# A helical minibinder against a putative pre-16S rRNA nuclease

This site asks a small binder to cover exposed hydrocarbon while accommodating the charges and backbone polar groups around it. The target is a putative pre-16S rRNA nuclease from Actinomycetaceae, and the surface in question combines strand, helices and loops, with aliphatic side chains lying close to arginines and acidic residues. The binder is a 68-residue miniprotein that meets it with two helices.

Target sequence: MRVGVRFGVDVGAARIGVARSDSAGILATPVTTLRSGKGDVDAVAKMVREADALEVIVGLPLNMDGTEGASAKKARSWARRLSRRIAPVAVRMLDERLSTVQAHRQLHEAGRKEITHRRVVDQAAAVIILENALEQERMSGRVPELVQTAEE

Starting binder sequence: QTKSEKVKDKMKELPKQLKARVEKIEKEQPGTKDGKEEIKFTQAIYKALYNLALKKYNAAVAEEKANQ

Backbone model:
């Protein structure tokens, strides 16, 4: 496990969910919910700088067949903007179809039961994203791929 | 410090974080229906996080015992 604080981000249409880890990468915990729109990238960038973060993991909400819809394209675009703001701090995309078995299901079920509090649901999604990335690194030593830059 | 001890320390932080988040909600949304529902959901999320941390702790203890 690499040393450093990681951030996890769920990019939604109306809201951005944010989570972070400890520097040892043991637990993902919720941080906040932001409104999507002007200043949202800058707000996350400030959190990253203040925490001296190692990296940011942004969820990639692919369609069930693995294709990219509007949500996935928005998440990639958002992540590229963040990457430019916080370079050389890495921004990585996590395929949200990856599973972290029983504890992931418990957290997801808690979010569904409390549908009236969307801010907390978005933070739960960010925790799940970050927890999946932490588990991937723990199990395999691998990390999610860097967000593709605008070179194409 | 062992891996299980590091996990245990993080588990101890969760109740403190939950308390702080509940206090913030009560201060910003005193006595409201929305505030009470947000507290309930926040408590459910932290319960799930604690259960996850407990599983990580037990796995670390088992791993450390196997390496004796």
């Amino acid at each position: 496990m690499r040393v450093g604080v990681r951030f996890g981000v769920d990019v939604g249409a109306a809201r951005i969910g944010v989570a972070r880890s400890d520097s040892a990468g043991i637990l993902a915990t919720p941080v906040t919910t932001l409104r999507s729109g002007k200043g949202d990238v800058d707000a996350v960038a400030k959190m990253v700088r203040e925490a001296d973060a190692l990296e940011v993991i942004v969820g990639l909400p692919l369609n069930m067949d693995g294709t990219e819809g509007a949500s996935a394209k928005k998440a990639r675009s958002w992540a590229r903007r963040l990457s430019r703001r916080i370079a050389p701090v890495a921004v990585r995309m996590l395929d949200e179809r990856l599973s972290t078995v029983q504890a992931h299901r418990q957290l997801h079920e808690a979010g569904r039961k409390e549908i009236t509090h969307r801010r907390v649901v978005d933070q739960a999604a960010a925790v799940i994203i970050l927890e999946n990335a932490l588990e991937q690194e723990r199990m395999s030593g691998r990390v999610p791929e860097l967000v593709q830059t605008a070179e194409e | 410090q062992t891996k299980s001890e590091k996990v245990k320390d993080k588990m101890k932080e969760l109740p403190k974080q939950l308390k702080a988040r509940v206090e913030k909600i009560e201060k910003e949304q005193p006595g409201t229906k929305d505030g009470k529902e947000e507290i309930k959901f926040t408590q459910a999320i932290y319960k799930a996080l604690y259960n996850l941390a407990l599983k990580k702790y037990n796995a670390a203890v088992a791993e450390e015992k196997a390496n004796q």

All structures and outcomes here come from computational prediction, and none has been measured. Every mutation is in the binder, and each mutant is made from and compared with the working design, meaning the best design so far.

## The surface around target Ile26 and Leu27

The interaction between the target and the Ala48Phe, Lys56Arg mutant is predicted to suffer. Both positions lie on binder helix 2. Ala48 rests against target Leu107, and the larger Phe48 also reaches target Ala103 and Gln106, while binder Leu52 loses its contact with Ala103. Binder Arg56 keeps the lysine's hydrogen bond to the target Ile26 backbone and its salt bridge with target Glu131, but sits near the positive charge of target Arg138. Either crowding or repulsion could be responsible.

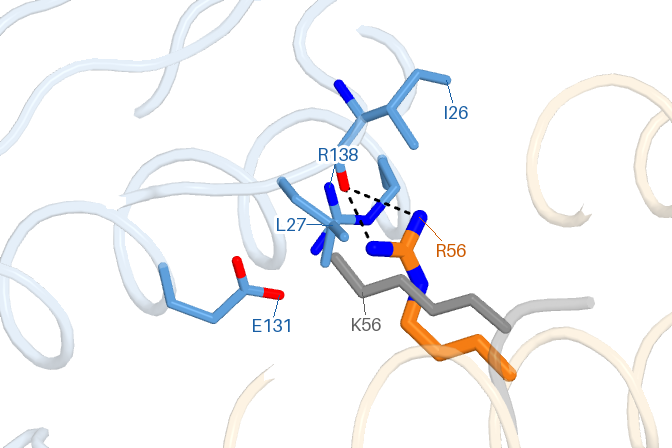
Lys56Arg with target Ile26, Leu27, Glu131 and Arg138, showing the old side chain in gray, the new one in orange and the target residues in blue. Each close-up shows one of several predicted models, with close polar atoms joined by dashes; the text goes by what most predictions agree on, which may be fewer bonds.

The Ala53Asp mutant is assessed next, and its computed binding is far weaker than that of the working design. Ala53, on binder helix 2, sets its methyl group against target Leu27. The mutant cannot be placed reliably on the target, so its contacts are unknown. A reasonable inference is that a carboxylate pays heavily for shedding water beside a leucine.

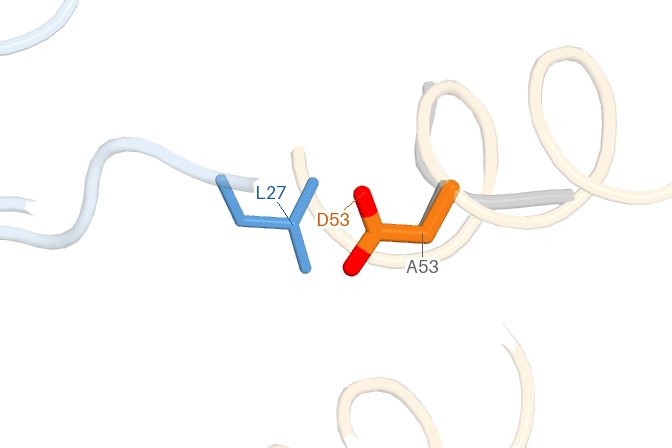
Ala53Asp beside target Leu27, with the mutant laid onto the earlier design's pose.

The expected effect of Val7Met, on binder helix 1, is that binding gets weaker. Methionine touches target Ile26 as valine does, and binder Glu38 gains a salt bridge with target Arg119, but binder Ala53 no longer meets target Leu27. The longer side chain may disturb how the two helices sit on this loop.

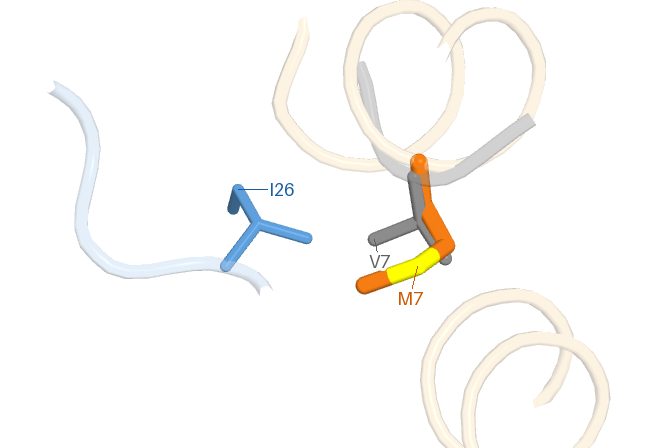
Val7Met next to target Ile26.

Predicted affinity for Leu49Lys is severely compromised. Leu49, on binder helix 2, only grazes target Ala28, Thr29, Pro30 and Val127. Lysine forms a hydrogen bond to the target Ala28 backbone and a salt bridge with target Glu131. Other contacts appear too, but binder Leu52 loses its packing against target Ala103 and Glu131, and binder Arg21 against target Pro30. The new polar bonds probably fail to repay the cost of bringing a charge into largely nonpolar surroundings.

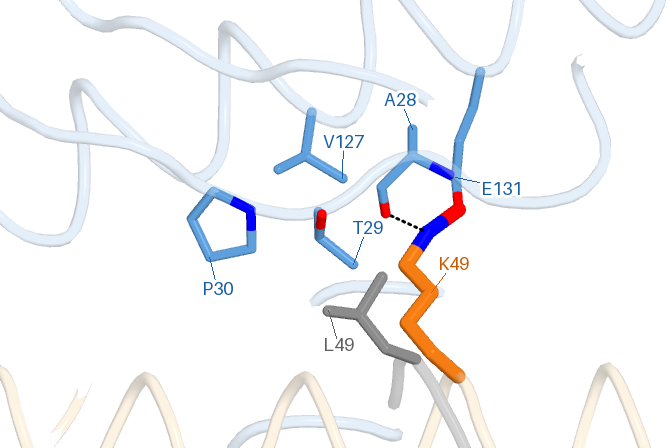
Leu49Lys among target Ala28, Thr29, Pro30, Val127 and Glu131.

With Val7Leu and Ala53Ser together, the modelled interaction suffers greatly. The original binder residues cover target Ile26 and Leu27 respectively, and the mutant has no dependable bound arrangement. A hydroxyl may suit Leu27 poorly, which would agree with the aspartate result, but the leucine could also contribute.

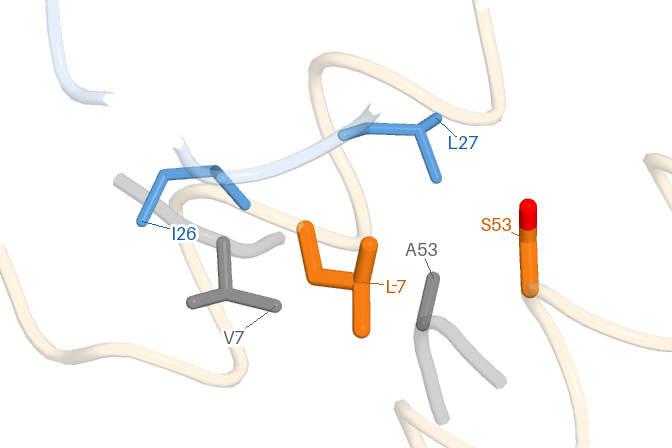
Val7Leu and Ala53Ser with target Ile26 and Leu27.

For the mutant combining Val7Leu with Lys56Phe, predicted binding is far weaker than that of the working design. Again the placement is too uncertain for contacts to be read. A phenyl ring cannot reproduce the lysine's bonds to the target Ile26 backbone and Glu131, which offers one explanation. However, Val7Leu is shared with the previous mutant and is never tested alone, so the cause stays open.

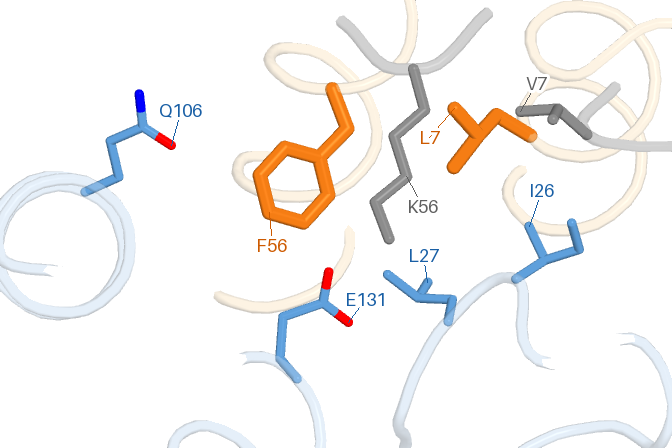
Lys56Phe and Val7Leu with target Ile26, Leu27, Gln106 and Glu131.

## Contacts with target Leu107, Ile26 and His117

The likely effect of Ala48Asn is that modelled binding gets neither stronger nor weaker. Asparagine gives up the alanine's contact with target Leu107 and finds no lasting partner. Binder Leu52 loses target Ala103, while binder Glu38 pairs with target Arg119. The contact made by binder Ala48 seems to matter little, and the alanine stays.

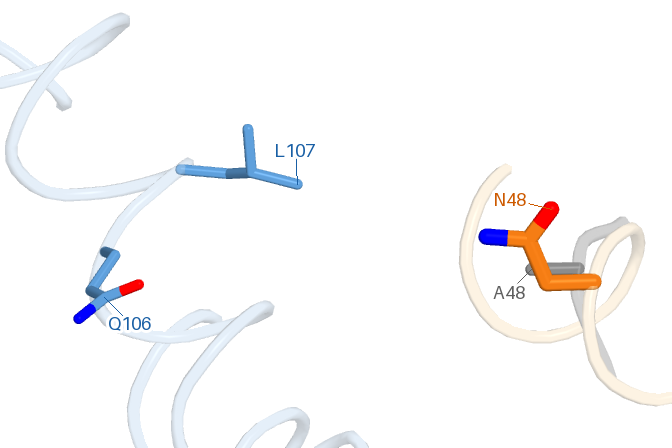
Ala48Asn near target Gln106 and Leu107.

For Val7Ser, computed affinity is compromised. Serine only brushes target Ile26, where valine sits in close contact. Binder Lys10 also loses Ile26, and binder Ala53 loses target Leu27, although binder Leu52 picks up that leucine. Taken with the methionine result, this suggests that binder position 7 suits a compact nonpolar side chain.

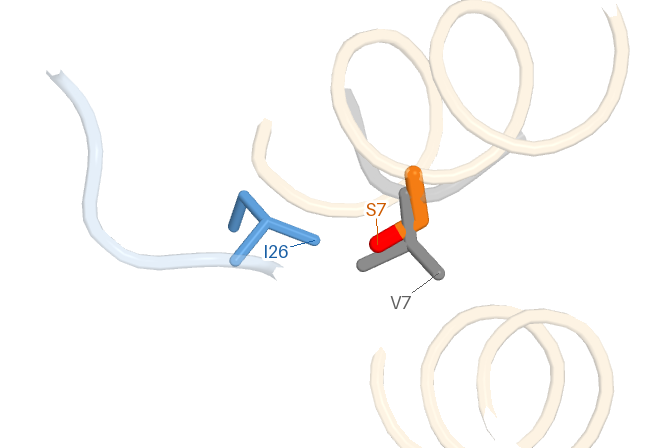
Val7Ser next to target Ile26.

The interaction between the target and the Glu37Gln mutant is predicted to be essentially unaffected. Glu37, on binder helix 2, lies against target His117, whereas glutamine makes only glancing contact with target Thr116. The bridge from binder Glu38 to target Arg119 appears again. The charge at position 37 looks dispensable, and the starting sequence remains the working design.

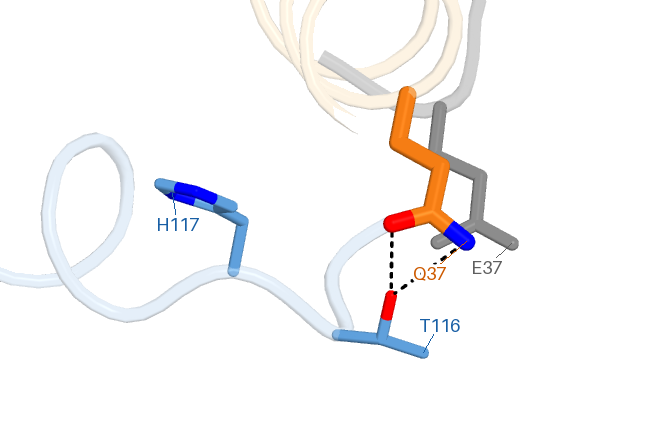
Glu37Gln near target Thr116 and His117.

## Binder helix 2 along the target's strand, helix and loop

The Leu49Ile mutant is assessed here, and its predicted binding is stronger than that of the working design. Where leucine makes only marginal contact, isoleucine settles against target Thr29 and Val127. Binder Phe41 also gains target Ala124, and binder Glu38 bridges to target Arg119. Since the two isomers are alike in size and hydrophobicity, the benefit probably comes from shape, with the branch nearer the backbone fitting better. Leu49Ile is carried forward.

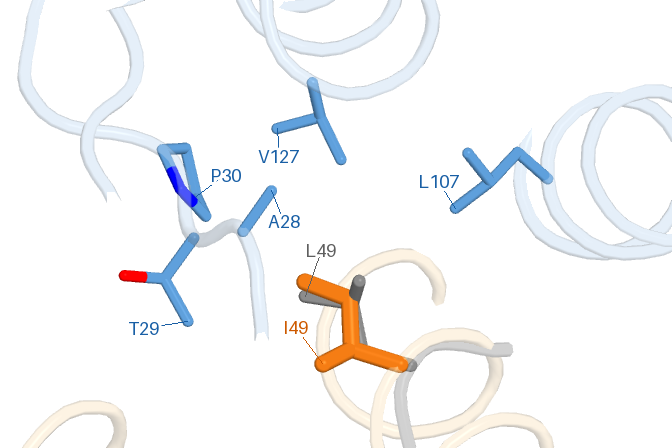
Leu49Ile among target Ala28, Thr29, Pro30, Leu107 and Val127.

The expected effect of Phe41Ala is that binding gets much stronger. The ring on binder helix 2 contacts target Gly111, Ile115, Val120, Val121 and Ala124, and alanine retains only Val120. Elsewhere, binder Gln17 meets target Thr29, and hydrogen bonds form from binder Gln29 to target Arg119 and from binder Asp34 to target His117, while binder Glu37 loses one to that histidine. The ring may prop the partners apart despite its many contacts. Phe41Ala joins Leu49Ile in the working design.

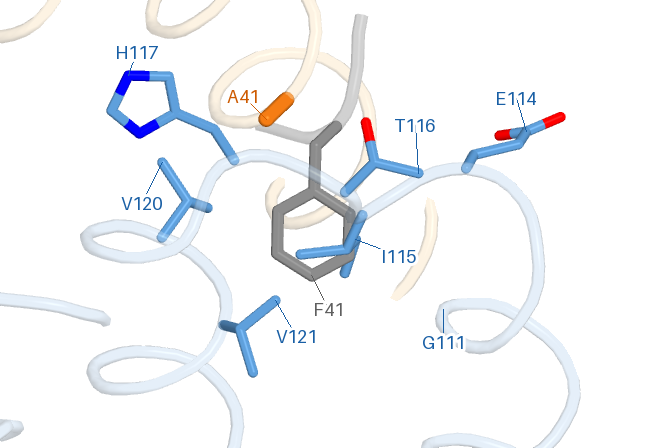
Phe41Ala with target Gly111, Glu114, Ile115, Thr116, His117, Val120 and Val121.

## The binder's amino end and target Arg138

Predicted affinity for Lys3Leu is about unaltered. Lys3, on binder helix 1, sits near the like charge of target Arg138, and leucine rests against that arginine instead. Binder Lys6 gains target Ile26, and binder Ala41 gains target Ile115. These changes look favorable, so the contacts do not explain the flat result. The mutation is not kept.

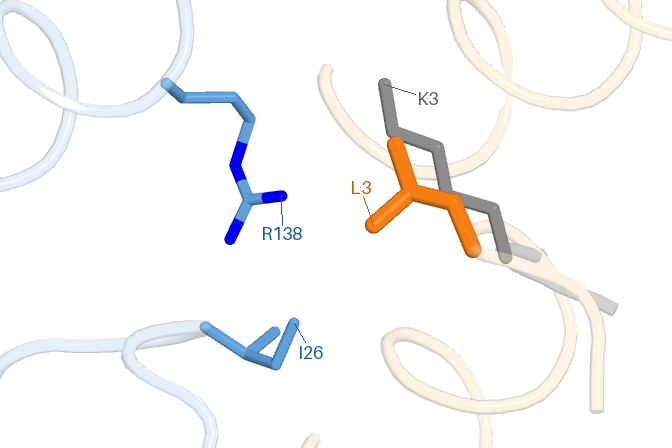
Lys3Leu with target Ile26 and Arg138.

When Lys3Asp is paired with the reversion Ala41Phe, the computed interaction suffers. Aspartate removes the positive charge near target Arg138 but makes no stable contact. The restored ring reaches beyond target Val120 to Gly111, Ile115 and Val121, while binder Gln17 leaves target Thr29 and binder Asp34 and Glu38 lose contacts with target His117. This fits the idea of an obstructing ring, although an effect of the aspartate cannot be excluded.

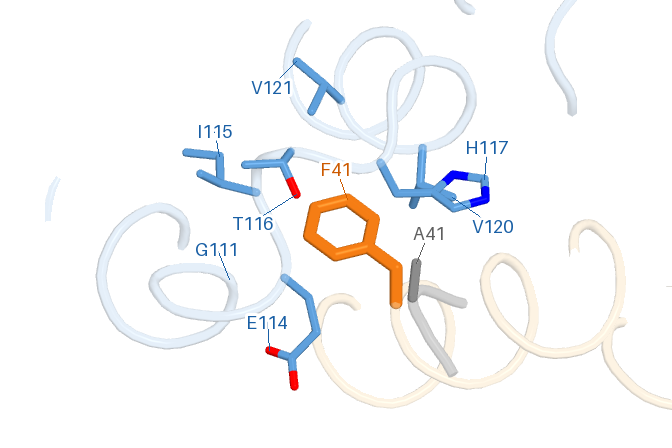
Ala41Phe with target Gly111, Glu114, Ile115, Thr116, His117, Val120 and Val121.

## Target Pro30, Gln123 and the nearby loops

For the Ile45Glu mutant, modelled binding is far weaker than that of the working design. Ile45, on binder helix 2, nestles among target Pro30, Ile115, Val120 and Ala124. With glutamate, no trustworthy complex emerges. None of those side chains can compensate for a buried negative charge, which is the probable difficulty.

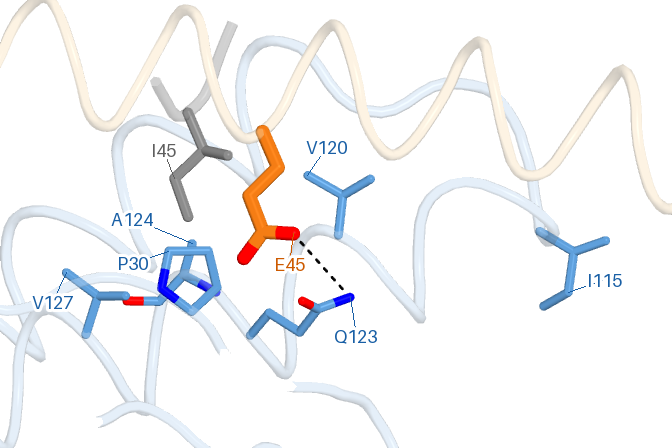
Ile45Glu with target Pro30, Ile115, Val120, Gln123, Ala124 and Val127.

The predicted effect of Arg21Leu is that binding gets much weaker. Arg21, on binder helix 1, donates hydrogen bonds to the target Pro30 backbone and to target Gln123. Leucine can do neither and only skims target Arg119 and Gln123. The binder shifts: its Leu14 moves from target Leu27 to Thr29, its Gln17 bonds to the Pro30 backbone, and its Lys10 leaves target Ile26 and Leu27 and approaches the like charge of target Arg20. Binder Arg21 appears to hold the helix in register.

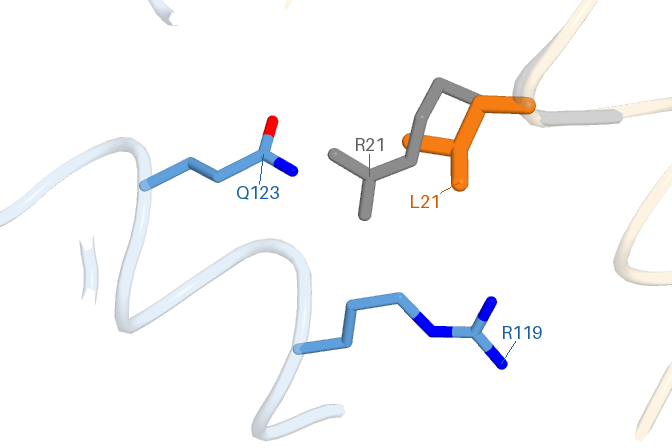
Arg21Leu near target Arg119 and Gln123, with the old binder laid onto the new pose.

Computed affinity for Lys10His with Ile49Thr is severely compromised. Histidine, on binder helix 1, keeps the lysine's contacts with target Asp22, Ile26 and Leu27. Threonine loses the isoleucine's close fit against target Thr29 and Val127 and scarcely reaches target Ala28, Thr29 and Leu107. Binder Gln17 also loses Thr29. The contacts point toward the smaller, more polar residue at position 49, but neither mutation is isolated.

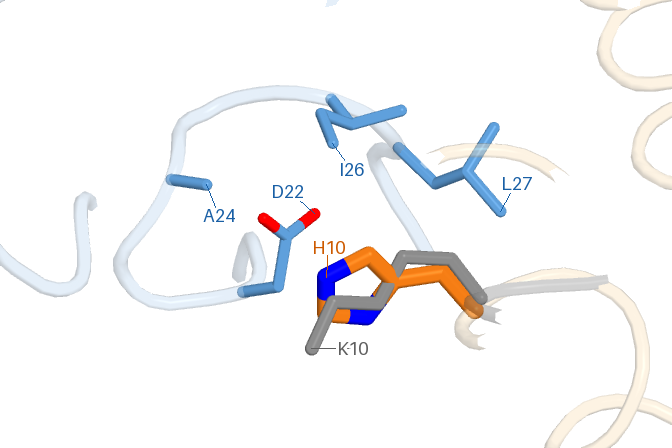
Lys10His with target Asp22, Ala24, Ile26 and Leu27.

The interaction between the target and the Lys10Leu, Ile45Leu mutant is predicted to benefit. Binder Leu10 covers target Asp22, Ile26 and Leu27 as lysine does, but without a charge. Binder Leu45 keeps target Pro30, Ile115, Val120 and Ala124 and adds Gln123. Elsewhere, binder Lys6 meets target Ile26, binder Ala41 meets target His117, and binder Asp34 forms a salt bridge with target Arg118, while binder Gln17 loses a hydrogen bond to target Thr29. A better nonpolar fit at either position could explain the gain, and both mutations are kept.

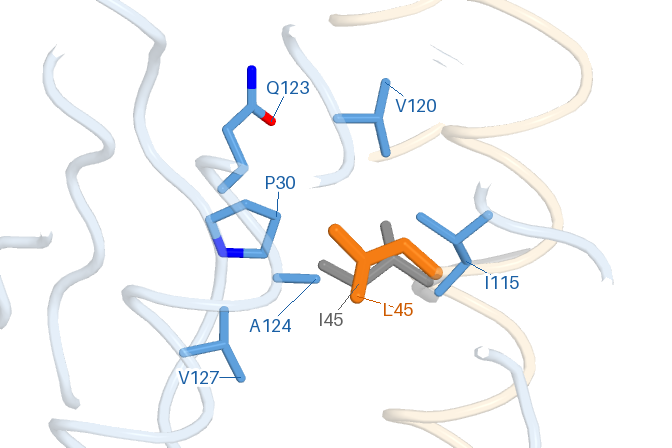
Ile45Leu with target Pro30, Ile115, Val120, Gln123, Ala124 and Val127.

## The interface as a whole

The best design carries Lys10Leu, Phe41Ala, Ile45Leu and Leu49Ile. It is predicted to bind far better than the starting design, and its interface is modelled with confidence.

Final binder sequence: QTKSEKVKDLMKELPKQLKARVEKIEKEQPGTKDGKEEIKATQALYKAIYNLALKKYNAAVAEEKANQ

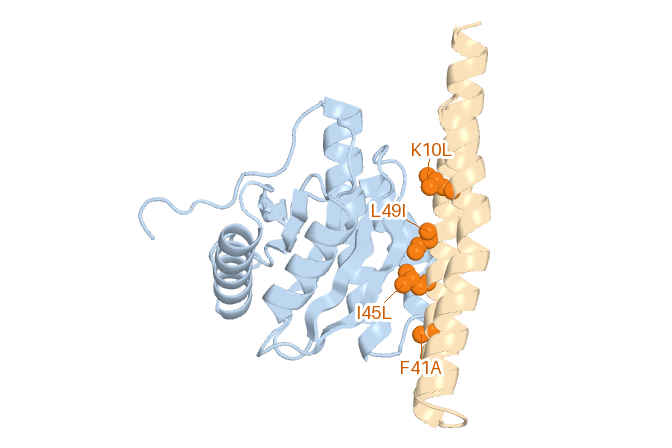
The final complex, with the target in pale blue, the binder in pale orange and the side chains that differ from the start as orange spheres.

The predictions favor a binder with a closely fitted aliphatic face. Binder Val7, Leu10, Leu14 and Ala53 cover target Ile26 and Leu27. Binder Leu45 occupies the patch around target Pro30 and Val120, and an isoleucine at position 49 fits against target Thr29 and Val127. The leucines at positions 10 and 45 are supported only as a pair. At binder position 41, alanine is strongly preferred to phenylalanine, apparently because it lets neighboring polar residues reach target His117 and Arg119.

Around that face, the predictions favor keeping binder Arg21 bonded to the target's strand backbone and Gln123. They probably also favor binder Lys56 against the target Ile26 backbone and Glu131, though it is changed only in double mutants. Binder positions 3, 37 and 48 tolerate the single substitutions tried. The changes to avoid, by these predictions, are charges like those tried at binder positions 45, 49 and 53, a long or polar side chain at 7, a bulky ring at 41, and the loss of hydrogen bonding at 21.